The target is a tyrosine-specific protein phosphatase domain-containing protein from Polyangiales, or possibly one domain of it: MQFYVYSRYGFEATRPHEVPHVVISITSSLDDQARIRANEQCRGVLRLAFADAEVASEIIPEDALFTPEHARRIWDFVVAHRDEIERIIVHCDAGMSRSPAVAAALARALNGDDAEFFGGRYVPNPRVYRLVLECATAQASRP

The starting design is a 72-residue minibinder: NRYGISDEEREEILRLFREARERYGIDVEDQIRSIVAYPSENQLRELIVIGERFRLPELRPLIEEILRRAAQ

Predicted starting complex, target first:
């Protein structure tokens, strides 16, 4: 499985991929959705909203955090499409933390190798990475 | 620039992330340049979180001042 990570700006400016793919679109609010330039090779879109945080604070409430339910939605979406696609496109706002964390966890679960996302070009959110990987590992033992 | 980020503020943010590159090998300068040139609130708040993970505590008061100014 190939992974592509974008900032929101980079994603909205990029032409759609011309091989079978899905998009995981991450924003801070569902009321401010990214523009998705779809083509006939786009087999699905998953929209999620959560903050780039590991724990709640005075600024970031508990209900803005990434959750196990978000991780289940990501994994179920990937499982539904993984046999028909070659690429998973993930974007967030900055393209530095939330989206590479999702991509890294999925790369580990699907390819056995997440090194691309830990080489210093990204700073994956540890909570997002852990929860997606835990979900994928737990559910991948099922037929 | 909705947030009115000054040249001095931009260079200080870049300097701090160059320290993180030297200490930890994280090379995100191009992304930081893009964020400070065309900022959104969500991107600026992400810089606080990333800065704390890489021992750059100066980012929080700097970015909170930028956000506070823009809210007035």

The site consists mostly of target loops. Asp52 and Asp93 supply negative charge, Arg98 and Arg121 positive charge, and Ala94, Met96 and Val123 nonpolar surface. The binder meets them with its second and third helices and the loop preceding the second. Every structure here is a model, and every verdict on binding is computed from it rather than measured. Each variant is built on the current lead, initially the starting design, and its mutations are kept only if it ranks higher.

The first variant changes binder glutamate 46 to asparagine, in the third helix. The glutamate lies near the like charges of target Asp52 and Asp93, but forms a salt bridge with Arg98 and a hydrogen bond to the Ala94 backbone. Predicted affinity decreases. The variant cannot be placed reliably, though a shorter, neutral side chain probably gives up more attraction than it relieves repulsion.

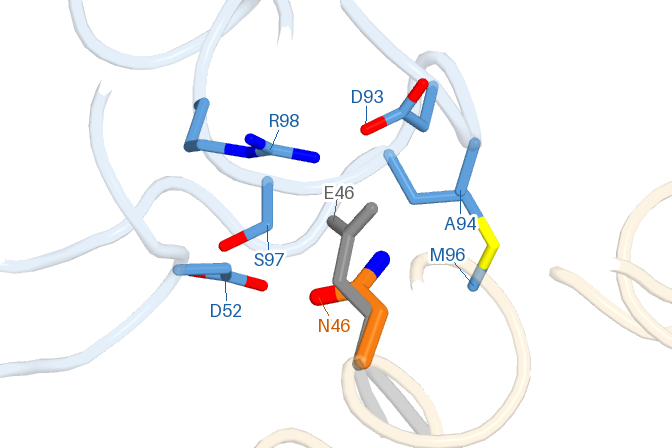
Glutamate 46 to asparagine, overlaid on the lead's pose near target Asp52, Asp93 and Arg98, with the old side chain gray, the new one orange and target residues blue. These views use one predicted model apiece and draw its polar contacts as dashes; the text goes by what most predictions agree on, which may be fewer bonds.

In the second helix, the next mutation is glutamine 31 to leucine. The glutamine rests against target Met96 and hydrogen-bonds to the backbone of Arg121. This variant ranks lower, and its pose is uncertain. Leucine could plausibly keep the nonpolar contact, but its side chain cannot supply the hydrogen bond.

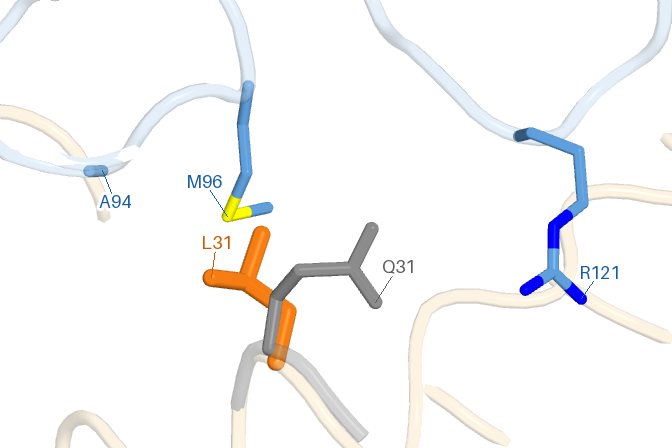
Glutamine 31 to leucine, overlaid on the lead's pose beside target Met96 and Arg121.

Mutating arginine 53 to tryptophan replaces a third-helix residue that pairs with target Asp52 and hydrogen-bonds to Ser97 and the Val123 backbone. Computed binding goes down sharply. No dependable pose emerges, but a rigid, neutral ring seems ill suited to reproducing the arginine's polar network.

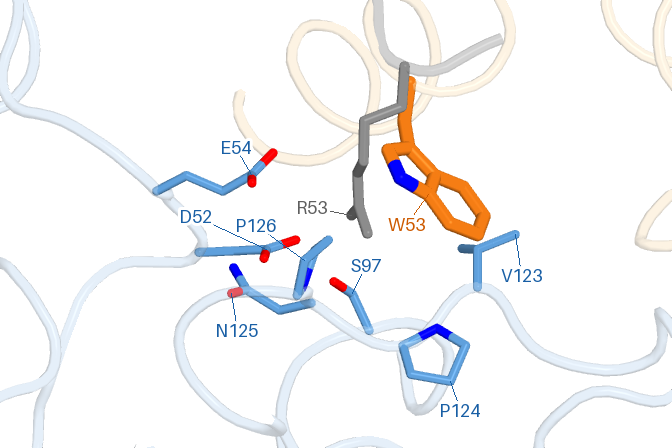
Arginine 53 to tryptophan, superimposed on the lead near target Asp52, Ser97 and Val123.

Another variant changes arginine 53 to valine, putting a small side chain where the arginine reaches target Asp52, Ser97 and Val123. It is expected to be a much weaker binder, and its contacts are unresolved. With both large and small replacements faring badly, lost charge and hydrogen bonding are a likelier cause than crowding.

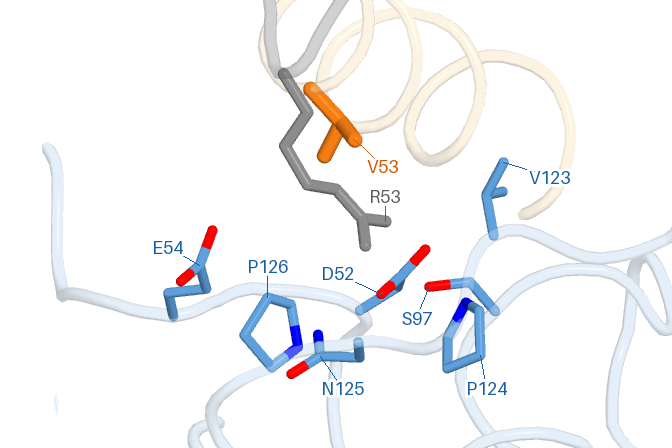
Arginine 53 to valine, superimposed on the lead near target Asp52, Ser97 and Val123.

One helical turn away, isoleucine 50 to valine trims a side chain that lies against target Met96 and Val123. Predicted affinity decreases. The model leaves the new arrangement in doubt, but the result suggests that this nonpolar contact is sensitive to the loss of even one carbon.

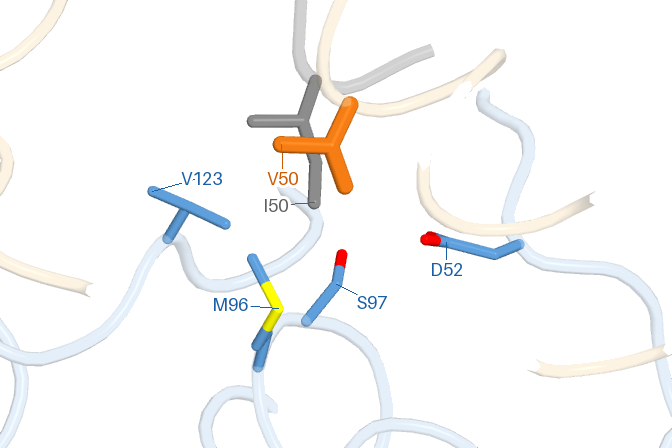
Isoleucine 50 to valine, with target Met96, Ser97 and Val123.

Glutamate 46 to arginine reverses the charge of the binder residue that sits near target Asp52 and Asp93 while pairing with Arg98. The variant ranks lower and has no trustworthy pose. Although the aspartates might welcome a cation, it would probably repel target Arg98 and disturb the bond to the Ala94 backbone.

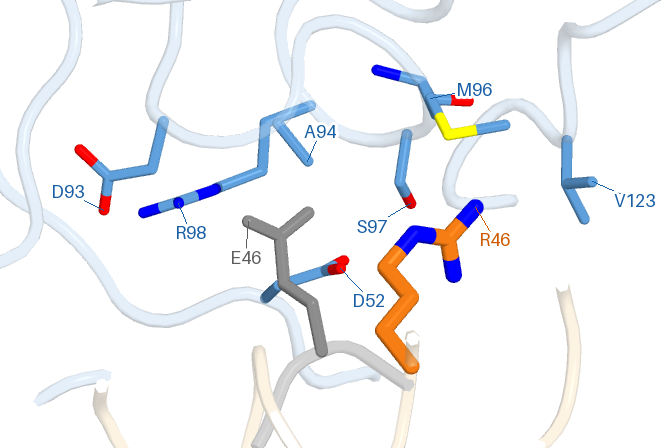
Glutamate 46 to arginine, among target Asp52, Asp93, Ala94 and Arg98.

A double variant combines glutamate 46 to aspartate with arginine 53 to phenylalanine. The original residues form salt bridges with target Arg98 and Asp52, respectively. Computed binding goes down, with no clear placement of the binder. Shorter reach at 46 or lost charge at 53 could be responsible. The contacts do not explain why the drop is milder than for the single mutations at 53.

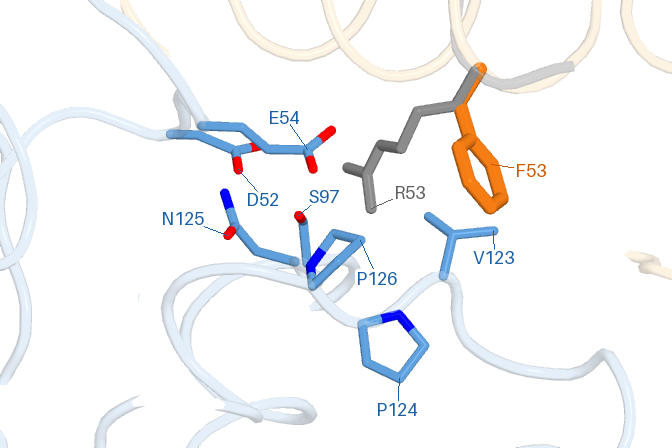
Arginine 53 to phenylalanine, overlaid on the lead's pose near target Asp52 and Val123.

Glutamine 43 to arginine comes together with glutamate 46 to lysine, both in the third helix. The glutamine touches target Asp93 and hydrogen-bonds to its backbone, while the glutamate engages Ala94 and Arg98. Predicted affinity decreases greatly. The geometry is uncertain, but adding positive charges near target Arg98 while removing its partner may outweigh any attraction to the aspartates.

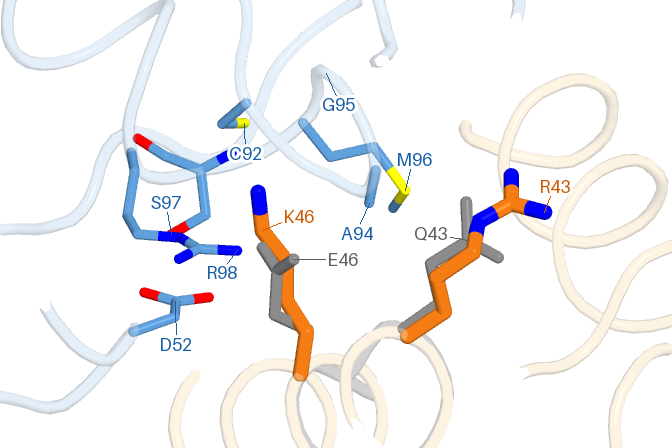
Glutamine 43 to arginine and glutamate 46 to lysine, superimposed on the lead near target Asp52, Ala94 and Arg98.

The next variant pairs aspartate 27 to leucine with glutamate 46 to aspartate. In the binder's loop, Asp27 makes a backbone hydrogen bond with target Gly120 and a salt bridge with Arg121, while binder Glu46 pairs with target Arg98. A weaker binder is expected. Either salt bridge could suffer, one through lost charge and the other through lost reach, though no reliable structure confirms this.

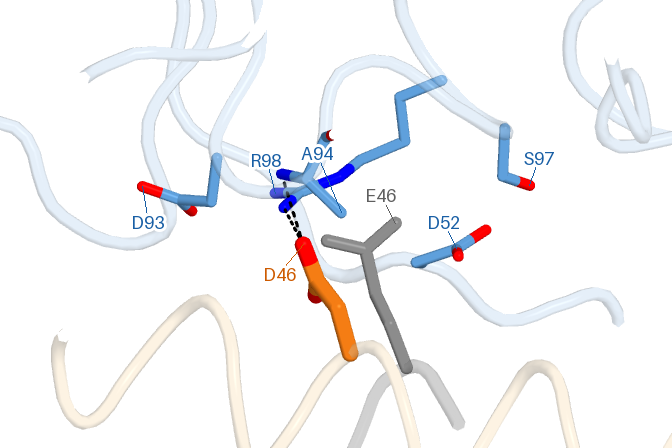
Glutamate 46 to aspartate, with target Asp52, Asp93 and Arg98.

In the same loop, valine 28 to aspartate alters a residue that leans on target Met96. This variant ranks far lower. Its pose is unsettled, but the likely cost is stripping water from a carboxylate beside a nonpolar side chain that offers nothing in return.

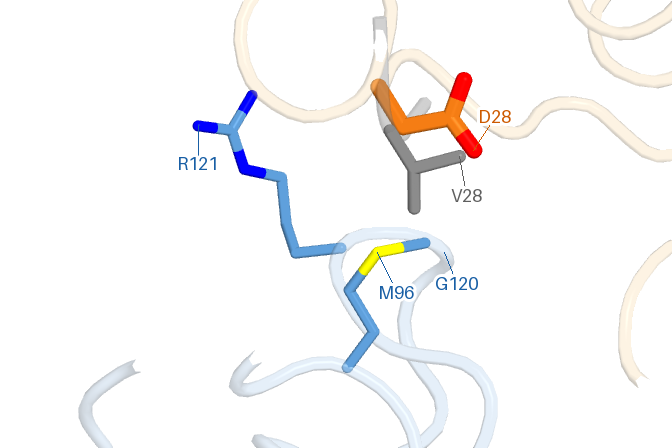
Valine 28 to aspartate, overlaid on the lead's pose beside target Met96 and Arg121.

Asparagine 42 to aspartate and phenylalanine 54 to tyrosine are made together in the third helix, where the old residues touch target Asp93 and Val123, respectively. Computed binding goes down, and the new contacts cannot be assigned. Repulsion from target Asp93 and a poorly accommodated hydroxyl near Val123 are both plausible.

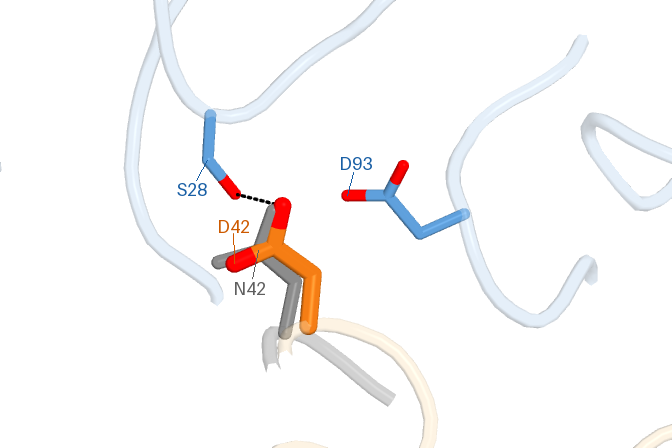
Asparagine 42 to aspartate, with target Ser28 and Asp93.

Glutamine 43 to threonine accompanies glutamate 46 to arginine, replacing the side chains that hydrogen-bond to the target backbone at Asp93 and Ala94. Predicted affinity decreases, and the pose is doubtful. The arginine alone gives a similar outcome, so this pair says little about the threonine.

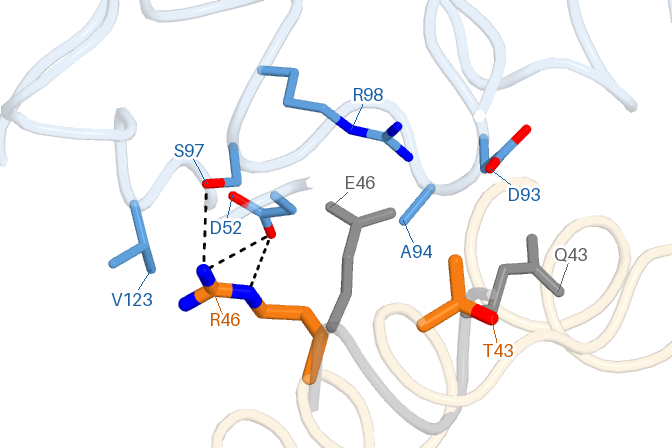
Glutamine 43 to threonine and glutamate 46 to arginine, near target Asp93, Ala94 and Arg98.

Phenylalanine 54 to leucine exchanges the aromatic ring lying against target Val123 for a smaller, branched side chain. Computed binding goes up substantially, and this variant becomes the current lead. Leu54 keeps the contact with target Val123. Elsewhere, binder Ile50 now meets target Ser97 and binder Arg53 settles against Val123, while binder Ile26 loses its close contact with that valine. The leucine may let the third helix seat more snugly.

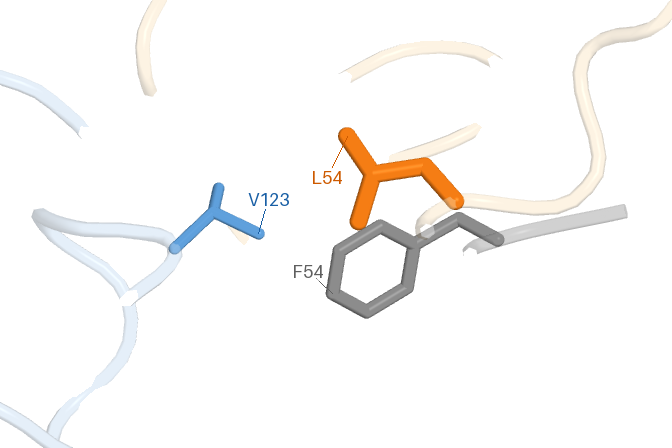
Phenylalanine 54 to leucine, beside target Val123.

Glutamate 46 to asparagine is now made on the Leu54 lead, again replacing the partner of target Arg98 and the Ala94 backbone. The variant ranks far lower. Here the model does place the asparagine, which only grazes target Asp52, Asp93 and Arg98. The salt bridge and hydrogen bond are gone, supporting the inference that this position needs glutamate's charge and reach.

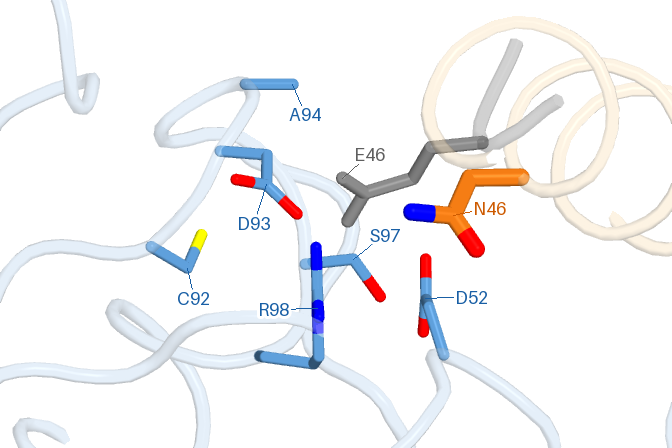
Glutamate 46 to asparagine, with target Asp52, Asp93, Ala94 and Arg98.

The following variant joins isoleucine 35 to proline with leucine 54 to tyrosine. The isoleucine, in the second helix, covers target Ala94, and the leucine contacts Val123. Predicted affinity decreases steeply, with no credible pose. Proline may distort the helix, while tyrosine restores aromatic bulk where leucine outranks phenylalanine. Their effects cannot be separated.

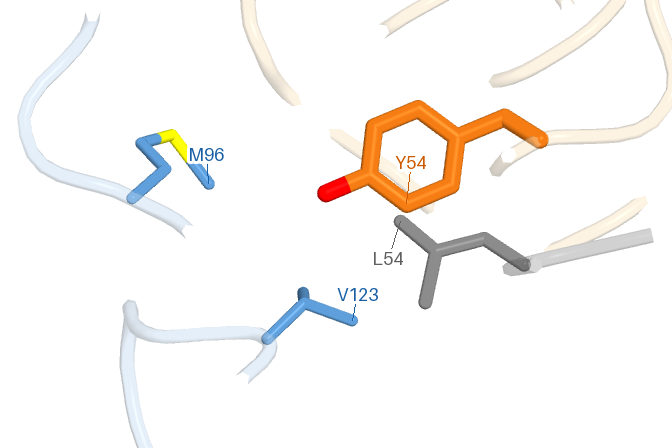
Leucine 54 to tyrosine, with target Met96 and Val123.

Isoleucine 26 to asparagine is combined with glutamine 43 to threonine. The loop isoleucine only brushes target Gly120, Tyr122 and Val123, and the glutamine hydrogen-bonds to the Asp93 backbone. Predicted affinity increases, so both mutations join Leu54 in the current lead. Asn26 forms a hydrogen bond to the backbone of target Tyr122, while Thr43 stays against target Asp93 without the glutamine's bond. Giving an underused loop position a polar partner may explain the gain, but neither mutation is tested alone.

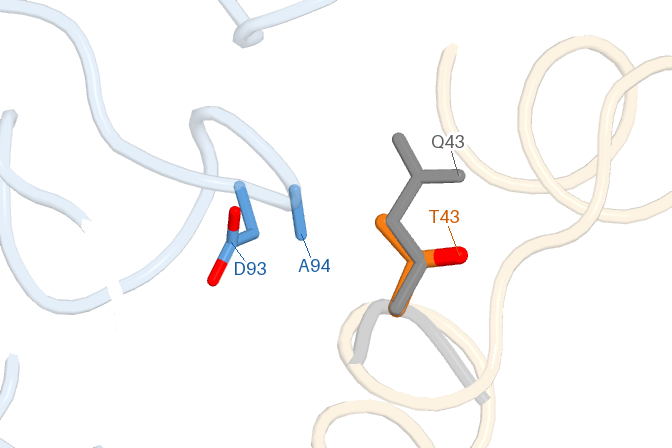
Glutamine 43 to threonine, beside target Asp93 and Ala94.

Asparagine 42 to lysine and valine 49 to aspartate alter third-helix residues that touch target Asp93 and Asp52, respectively. This variant is expected to be a much weaker binder, and its placement is unclear. A carboxylate at 49 would probably repel target Asp52 and might disturb its pairing with binder Arg53. The lysine's share is unknown.

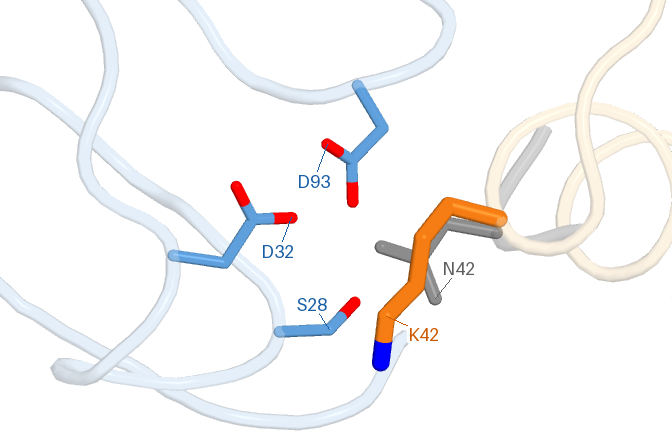
Asparagine 42 to lysine, superimposed on the lead near target Ser28, Asp32 and Asp93.

Another pair is glutamine 31 to glutamate and isoleucine 50 to leucine. The glutamine contacts target Met96 and the Arg121 backbone, and the isoleucine fits against Met96, Ser97 and Val123. Computed binding goes down markedly. Without a secure pose, the reasons are tentative: glutamate lacks the amide's hydrogen-bond donor and brings charge near the methionine, while leucine's different branching may spoil the fit.

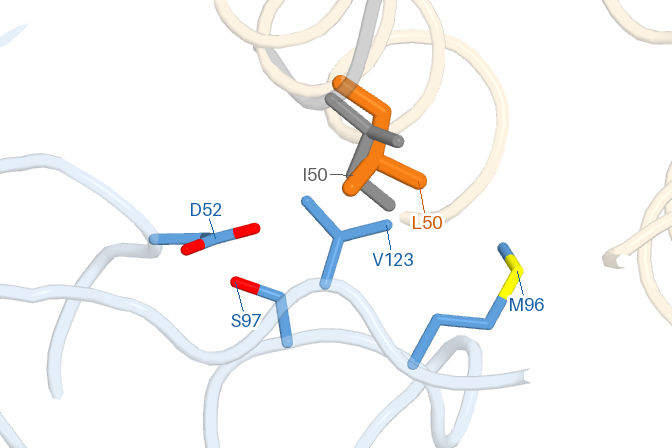
Isoleucine 50 to leucine, among target Met96, Ser97 and Val123.

Aspartate 27 to glutamine is made alongside arginine 53 to tyrosine. In the current lead, Asp27 has a backbone hydrogen bond with target Gly120. The arginine forms salt bridges with target Asp52 and Glu54, hydrogen-bonds to Ser97 and the Val123 backbone, and lies along Val123 and Pro126. The variant ranks far lower and cannot be positioned with confidence. Losing the arginine's network is the likelier cause, given the other mutations at 53, although the glutamine may contribute.

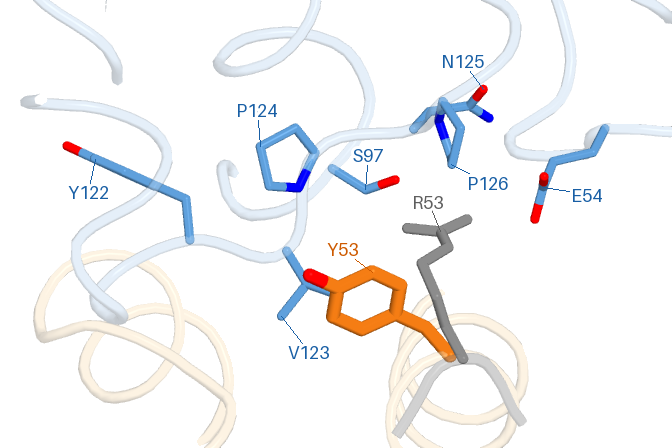
Arginine 53 to tyrosine, overlaid on the lead's pose near target Glu54, Ser97, Val123 and Pro126.

The best design of the series carries isoleucine 26 to asparagine, glutamine 43 to threonine and phenylalanine 54 to leucine. It ranks far higher than the start, and its confidently modeled interface also places binder Tyr38 against target Tyr9.

Its sequence is: NRYGISDEEREEILRLFREARERYGNDVEDQIRSIVAYPSENTLRELIVIGERLRLPELRPLIEEILRRAAQ

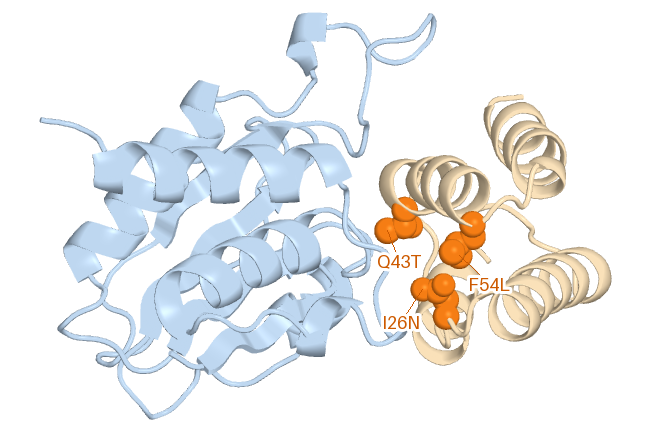
The final complex, with the target pale blue, the binder pale orange and side chains that differ from the start as orange spheres.

Against this target, the predictions favor a third helix bearing long side chains of opposite charge: Glu46 for target Arg98 and the Ala94 backbone, and Arg53 for target Asp52, Glu54, Ser97 and the Val123 backbone. Around target Met96 and Val123 they favor well-fitted aliphatic residues, namely the binder's Val28, Ile50 and Leu54. Neutral amides at binder positions 31 and 26 appear to suit the target backbone at Arg121 and Tyr122, although the evidence for Asn26 is shared with Thr43.

The predictions disfavor replacing Arg53, neutralizing or reversing Glu46 despite its acidic neighbors, shortening Ile50, and placing an acid at 28 or an aromatic ring at 54. Paired mutations also argue, less firmly, against proline at 35 and acids at 31, 42 or 49. The favored binder matches each charge to a specific partner and keeps its nonpolar contacts close without excess bulk.